Researcher: The site is a mostly helical surface on an Rpn family recombination-promoting nuclease/putative transposase from Clostridia, where methionines and other greasy side chains lie among lysines and glutamates. The problem is to cover the former while accommodating the latter, here with a 63-residue minibinder.

The target sequence is MSDIFMRNVFKKRECLEYVLQVIMEKQDLHVIDQVIQKDYKNLQGRSAVMDCVARDSTGKQFDVEIQQDNEGASPKRARYHSGLMDMNTLNPGQDFEELPESYVIFITRDDILGYGLPIYHIDRQIKELNEAFQDEAHIIYVNSRKQDDTELGKLMHDLHCKKADEMHSPILAKRVYELKETQKGVELMCHEMEKIYSEGMESGEKRGIEMGELKAKKETILSLAEMGIPVNKIAKAVNLSEKDVQKWIDENLCVAK

The starting binder is QDFTITAEKVGDGSDGYYKYRVTIDIDGKIRTLYPQIKKSGESDDALILRAKFVALEVLYDLS

Here is the predicted structure of the unmutated complex.
């Protein structure tokens, strides 16, 4: 499923809560707040938009990132997200001990770290002691390609499902059905997709707007090619040259390998 | 593989939006979507093309 579709699945609190319960191995984890596509500002440096931000009933903070490509899941990006969460959480005058425990979670299409594990837990350690530093800042990588009979593997299977009736989780299956099979769900998906095109135009810079829309068109063309639609028919349907369509497909096939 | 797509404006949608009917035929399977596209200073042809792209990407996510 696409990043956009998955973000809309997680707009239902119970869906994101379920995902966190499985990843954290805590069935009693209760999400009290969530924000999808949270914009974190940095006044002097780089701002970021985080896919899914949540807080649980114990005060823990979560950033859940769903990444379809490898460039979006680098270890340094995970570190930067953790830093932005802290800077946006602690107010002036608060004690540093008031920082909540935080988790930056990347759910990746491929095994980014490359050791064949389904999940990686990353924490700082005191090298000399071989003991945890206990700064309560955690990074988790989940390899969604591992779809074994574990609860995590079943969840990863469900995140790749196209049909609600093939899913293991009733909670996720219900939400996927709502989005795919109801008129209201389809209208929501059309609205969210239009926002991607229109928000690229509202970014403030003309050149930046044009680049955002061009990226979205390229992704749509690649999606059509994945469905097996011939280049000449794609080009005709969207009023582009076959040469341009073929060029974009070739560029992304080389990179995506 | 047969693939055709048509789009036409069917009126106003939500406040500030036009509503389009986009019909997509892939190998005889016809799907119709009704994307709403934000009003702008762009040409009617540009908005129709955006409606096609929105509908196609949604169809991909639904399939």
């Amino acid at each position: 499923m696409s990043d956009i579709f998955m973000r809309n699945v997680f707009k239902k609190r119970e869906c994101l809560e379920y995902v966190l319960q499985v990843i954290m191995e805590k069935q009693d984890l209760h999400v009290i707040d969530q924000v999808i596509q949270k914009d974190y500002k940095n006044l002097q440096g780089r701002s970021a938009v985080m896919d899914c931000v949540a807080r649980d009933s114990t005060g823990k903070q979560f950033d859940v990132e769903i990444q379809q490509d490898n460039e979006g899941a680098s270890p340094k990006r995970a570190r930067y997200h953790s830093g932005l969460m802290d800077m946006n959480t602690l107010n002036p005058g608060q004690d540093f001990e008031e920082l909540p425990e935080s988790y930056v979670i990347f759910i990746t299409r491929d095994d980014i770290l490359g050791y064949g594990l389904p999940i990686y837990h990353i924490d700082r350690q005191i090298k000399e002691l071989n003991e945890a530093f206990q700064d309560e800042a955690h990074i988790i990588y989940v390899n969604s390609r591992k779809q074994d009979d574990t609860e995590l593997g079943k969840l990863m299977h469900d995140l790749h499902c196209k049909k609600a009736d093939e899913m293991h989780s009733p909670i996720l299956a219900k939400r996927v059905y709502e989005l795919k099979e109801t008129q209201k769900g389809v209208e929501l998906m059309c609205h969210e997709m239009e926002k991607i095109y229109s928000e690229g135009m509202e970014s403030g810079e003309k050149r930046g707007i044009e680049m955002g829309e061009l990226k979205a068109k390229k992704e749509t063309i690649l999606s059509l090619a994945e469905m097996g639609i011939p280049v000449n028919k794609i080009a005709k349907a969207v009023n582009l040259s076959e040469k341009d369509v073929q060029k974009w497909i070739d560029e992304n096939l080389c990179v995506a390998k | 593989q047969d693939f055709t797509i048509t789009a036409e404006k069917v009126g106003d949608g939500s406040d500030g939006y036009y509503k389009y009917r986009v019909t997509i035929d892939i190998d005889g399977k016809i799907r119709t979507l009704y994307p709403q596209i934000k009003k702008s200073g762009e040409s009617d042809d540009a908005l129709i093309l955006r409606a096609k792209f929105v509908a196609l990407e949604v169809l991909y996510d639904l399939s």

Modeller: Every structure and binding effect discussed here is a prediction, not a measurement. In the starting model, the binder's helix lies across target Cys190, Met193, Tyr197 and Thr220, while its first strand reaches target Ile229 and Ala237. This is our initial reference.

Researcher: Take F3L+E42L+L49Q. Binder Phe3 rests on target Ile229, Lys233 and Ala237, Glu42 sits near the target's like-charged Glu213, and Leu49 meets target Val238. Is this a predicted improvement?

Modeller: No, it's on par, so the reference stays. Leu3 trades target Lys233 for Leu224, Leu42 finds no lasting partner, and Gln49 shifts to target Asn239. Relieved repulsion may offset lost hydrophobic contact.

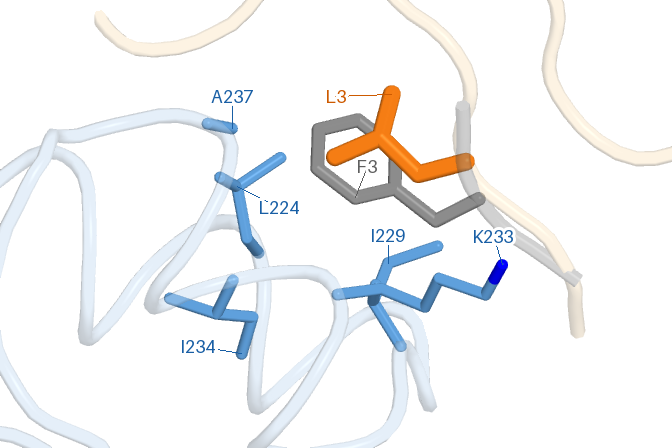
F3L near target Leu224, Ile229 and Ala237, with the old side chain gray, the new one orange and target residues blue. The close-ups each come from a single predicted structure, whose polar contacts are dashed; only those that persist from model to model count as bonds in the text.

Researcher: Binder Gln36, on a strand, only grazes target Glu194. Does Q36H push predicted affinity up or down?

Modeller: Down. The variant cannot be placed reliably on the target, and so faint an original contact doesn't explain why.

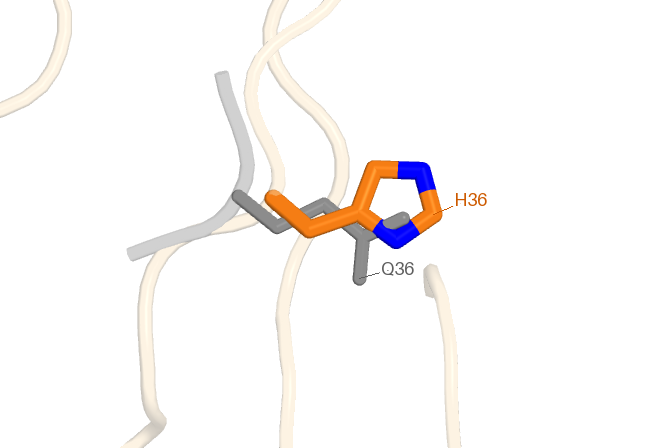
Q36H, with no target residue near enough to draw.

Researcher: Late in the binder's helix, Asp61 hydrogen-bonds to target Ser2, touches Phe5 and makes a backbone hydrogen bond to Lys180. Is D61M predicted to be the better binder?

Modeller: Yes, far better, and it becomes the reference. Met61 keeps the backbone bond and lies against target Ile4. A flexible hydrophobic chain probably suits this greasy corner better than a carboxylate, which is costly to strip of water.

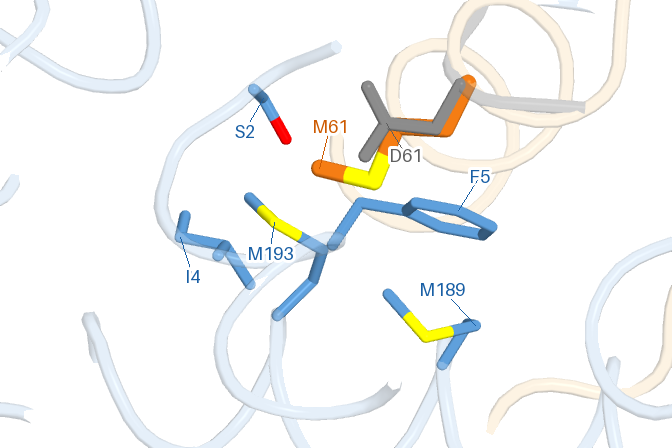
D61M among target Ser2, Ile4, Phe5, Met189 and Met193.

Researcher: Leu56, in the same helix, leans on target Leu224. How does L56M affect the computed favourability of binding?

Modeller: It is essentially unaffected, so we keep leucine. Met56 also reaches target Thr220 and Val238, but backbone bonds to target Lys233 and Lys180 disappear, perhaps cancelling the gain.

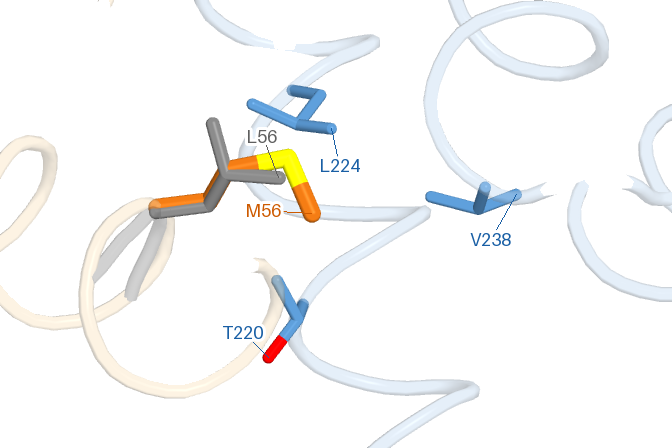
L56M beside target Thr220, Leu224 and Val238.

Researcher: Consider Q1Y+E42I+V58A. Binder Gln1 hydrogen-bonds to target Met227 and Lys233, Glu42 remains near target Glu213, and Val58 covers target Met189, Cys190 and Met193. Is this expected to improve on the reference?

Modeller: No, it's a large step backward. Tyr1 has no steady partner, Ile42 just brushes target Met201, and Ala58 retains only Cys190. Both the lost hydrogen bonds and the uncovered methionines could contribute.

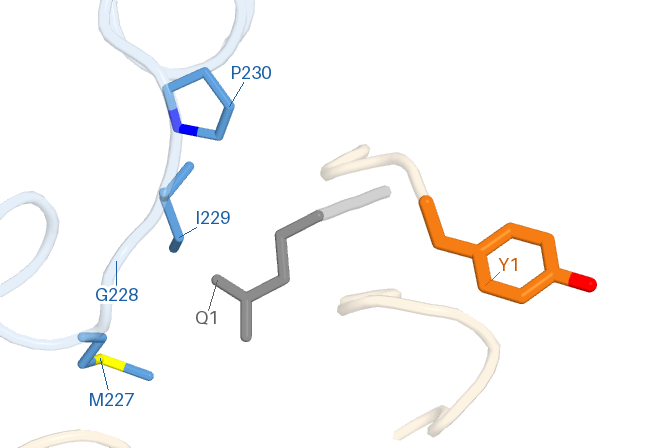
Q1Y by target Met227, Gly228, Ile229 and Pro230.

Researcher: In mid-helix, binder Phe53 nestles among target Tyr197, Lys217, Thr220 and Val238. Which way does F53H move modelled affinity?

Modeller: Down. His53 holds only Lys217 and Val238. The smaller, more polar ring probably fills this pocket less well.

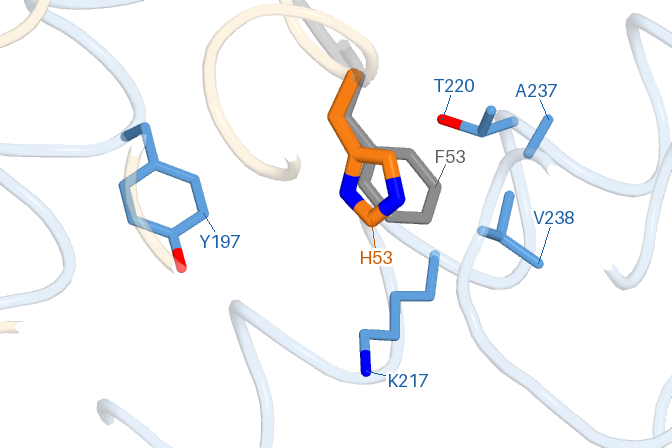
F53H among target Tyr197, Lys217, Thr220 and Val238.

Researcher: In F3M+R31D+K38L, binder Phe3 starts against target Leu224, Ile229, Lys233 and Ala237. Arg31 has no regular partner, and Lys38 makes a backbone hydrogen bond to target Glu194. Is the variant predicted to bind better?

Modeller: No, predicted worse. Met3 lets go of Lys233 and Ala237, Asp31 stays unengaged, and Leu38 preserves the backbone bond. Thinner packing or the loss of positive charge could be responsible.

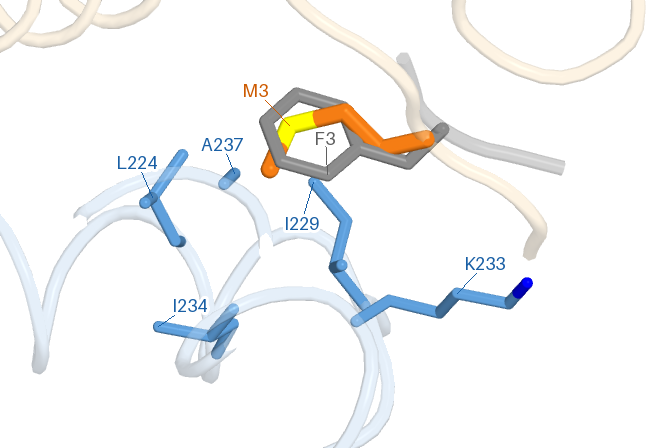
F3M near target Leu224, Ile229, Lys233 and Ala237.

Researcher: What does K38R+L56F+E57V do to the predicted favourability of binding? Binder Lys38 bonds to target Glu194 and Leu56 touches target Leu224, while Glu57 lies on target Met193 and hydrogen-bonds to Thr220 and Ser223.

Modeller: It goes down. Arg38 adds a salt bridge to target Glu202 and Phe56 adds contact with Ser223, but Val57 keeps only Met193. Valine cannot replace glutamate's hydrogen bonds, a plausible cost, though this design doesn't isolate it.

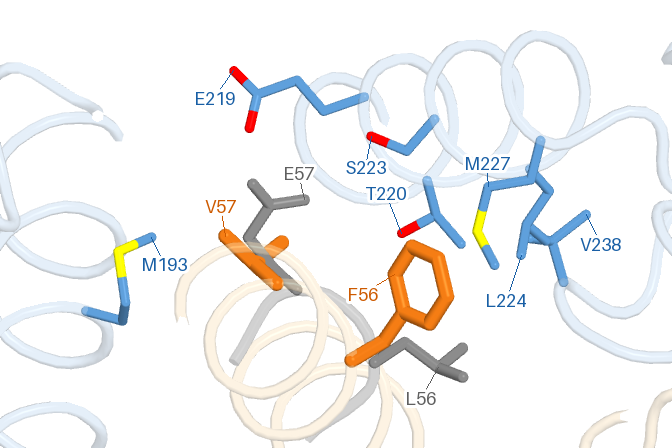
E57V and L56F by target Met193, Thr220, Ser223 and Leu224.

Researcher: Now I30V+E57D+L62I. Binder Ile30 has no stable target contact, Glu57 bonds to target Thr220 and Ser223, and Leu62 touches target Lys180 and Val186. Is this a predicted improvement?

Modeller: Yes, and all three substitutions enter the reference. Asp57 hydrogen-bonds to target Tyr197 and Thr220. Val30 stays off the interface, Ile62 keeps Lys180, and binder Leu33 picks up Val186. The shorter acid may fit these hydroxyls better, but no single substitution can take the credit.

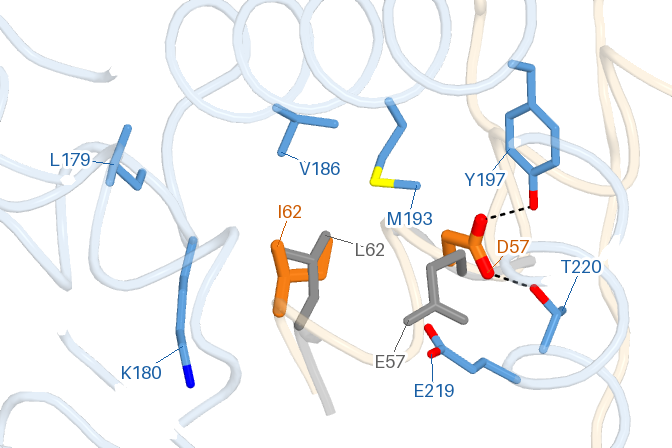
E57D and L62I with target Lys180, Val186, Met193, Tyr197 and Thr220.

Researcher: Binder Phe3 still meets target Leu224, Ile229, Lys233 and Ala237. Does F3L alone raise or lower expected affinity?

Modeller: Neither, it seems, so phenylalanine stays. Leu3 keeps all but Lys233, suggesting that this patch needs hydrophobic cover more than an aromatic ring.

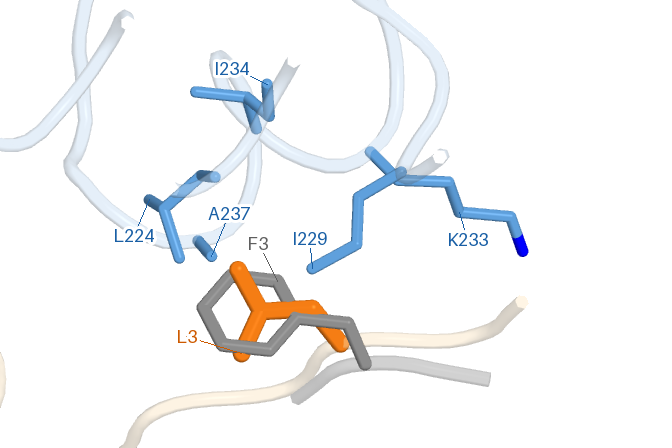
F3L beside target Leu224, Ile229, Lys233 and Ala237.

Researcher: Take Q36K+V54I+I62L. Binder Gln36 skims target Glu194, Val54 sits among target Cys190, Met193, Glu194 and Tyr197, and Ile62 touches target Lys180. Is this predicted to be the better binder?

Modeller: No, predicted worse. Lys36 and Ile54 keep the same partners, and Leu62 regains target Val186. The contacts don't account for the decline.

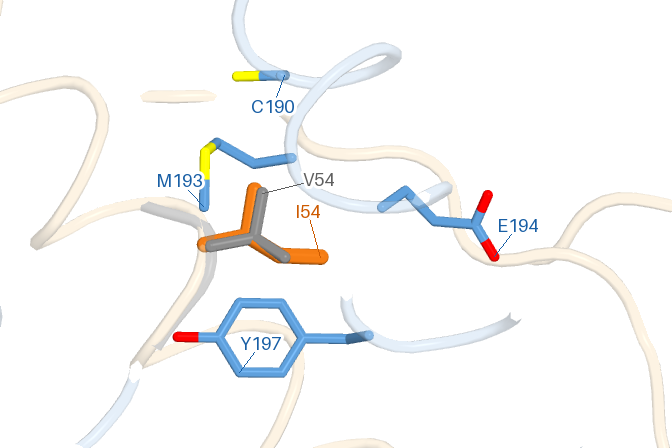
V54I among target Cys190, Met193, Glu194 and Tyr197.

Researcher: How does computed binding respond to Q36E+D57F+I62P? Binder Gln36 is at the fringe of target Glu194, Asp57 bonds to target Tyr197 and Thr220, and Ile62 rests on target Lys180.

Modeller: It becomes far less favourable. Glu36 remains marginal, Phe57 gives up the hydrogen bonds and lies on target Ile4 and Met193, and Pro62 moves to target Lys162. Losing the polar anchor fits the earlier valine design, though proline may also distort the helix end.

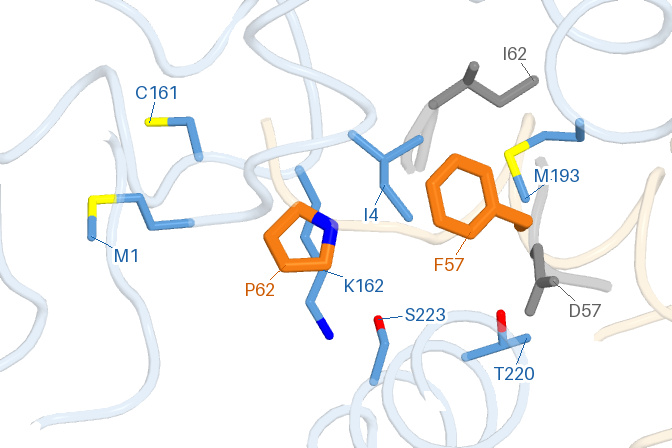
D57F and I62P near target Ile4, Lys162, Met193 and Thr220.

Researcher: Binder Arg31, on a strand, makes no persistent target contact. Is R31L a predicted improvement?

Modeller: No, it's a step backward. Leu31 is equally unengaged, while binder Leu33 loses target Val186 and Val58 loses target Met193. The effect seems indirect, and its cause is unclear.

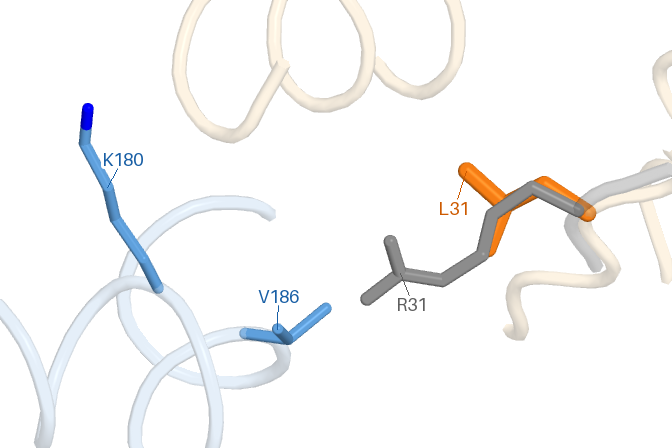
R31L near target Lys180 and Val186.

Researcher: With F3L+Y17W+F53E, binder Phe3 begins on the target's Ile229 patch, Tyr17 lightly touches target His191 and Glu194, and Phe53 fills the pocket by target Tyr197. Does predicted affinity go up or down?

Modeller: Down, sharply. Leu3 holds Ile229 and Ala237, and Trp17 settles against His191 and Glu194. Glu53 keeps Tyr197 and forms a salt bridge with target Lys217, but abandons Thr220 and Val238. Since F3L alone was neutral and histidine at 53 also hurt, I suspect the charge in this pocket, without excluding the tryptophan.

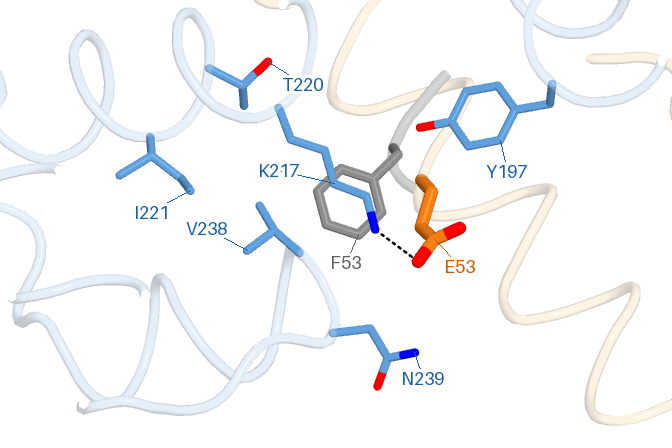
F53E among target Tyr197, Lys217, Thr220 and Val238.

Researcher: Binder Ile62 lies against target Lys180. Is I62E predicted to bind better?

Modeller: No, predicted worse. Rather than pairing with that lysine, Glu62 hydrogen-bonds to target Met1 and His160 and approaches the like-charged Glu226. Binder Phe53 and Leu56 both lose target Thr220, suggesting that the helix shifts out of its seat.

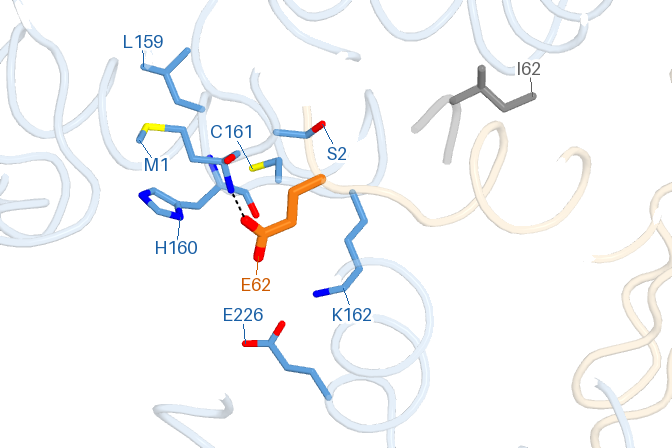
I62E near target Met1, His160 and Glu226, with the old binder laid onto the new pose.

Researcher: Which design comes out best overall?

Modeller: The one carrying I30V+E57D+D61M+L62I. It is predicted to bind far better than the start, with a confidently modelled interface.

Its sequence is QDFTITAEKVGDGSDGYYKYRVTIDIDGKVRTLYPQIKKSGESDDALILRAKFVALDVLYMIS

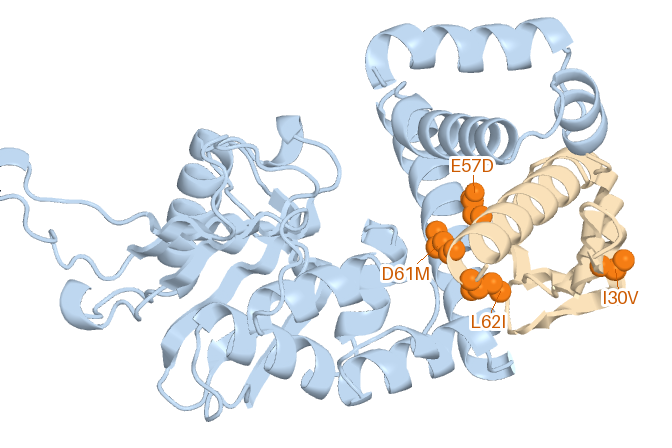
The final complex, with the target pale blue, the binder pale orange and the changed side chains as orange spheres.

Researcher: So what does this target want from a binder?

Modeller: The predictions favour a largely hydrophobic helix face with a polar anchor. The clearest preferences are methionine at binder position 61, against target Ile4, Phe5 and Met193, and phenylalanine at 53, between target Tyr197 and Val238. From combined substitutions, they more tentatively favour aspartate at 57 for the target's Tyr197 and Thr220 hydroxyls, valines at 54 and 58 over target Cys190 and Met193, and isoleucine at 62. Position 3 accepts phenylalanine or leucine, and position 56 leucine or methionine.

They argue against polar residues at 53, glutamate at 62 and probably hydrophobic residues at 57. Binder Arg31 and Gln36 are best left alone despite their scant contact, and an added salt bridge is no guarantee of better predicted binding.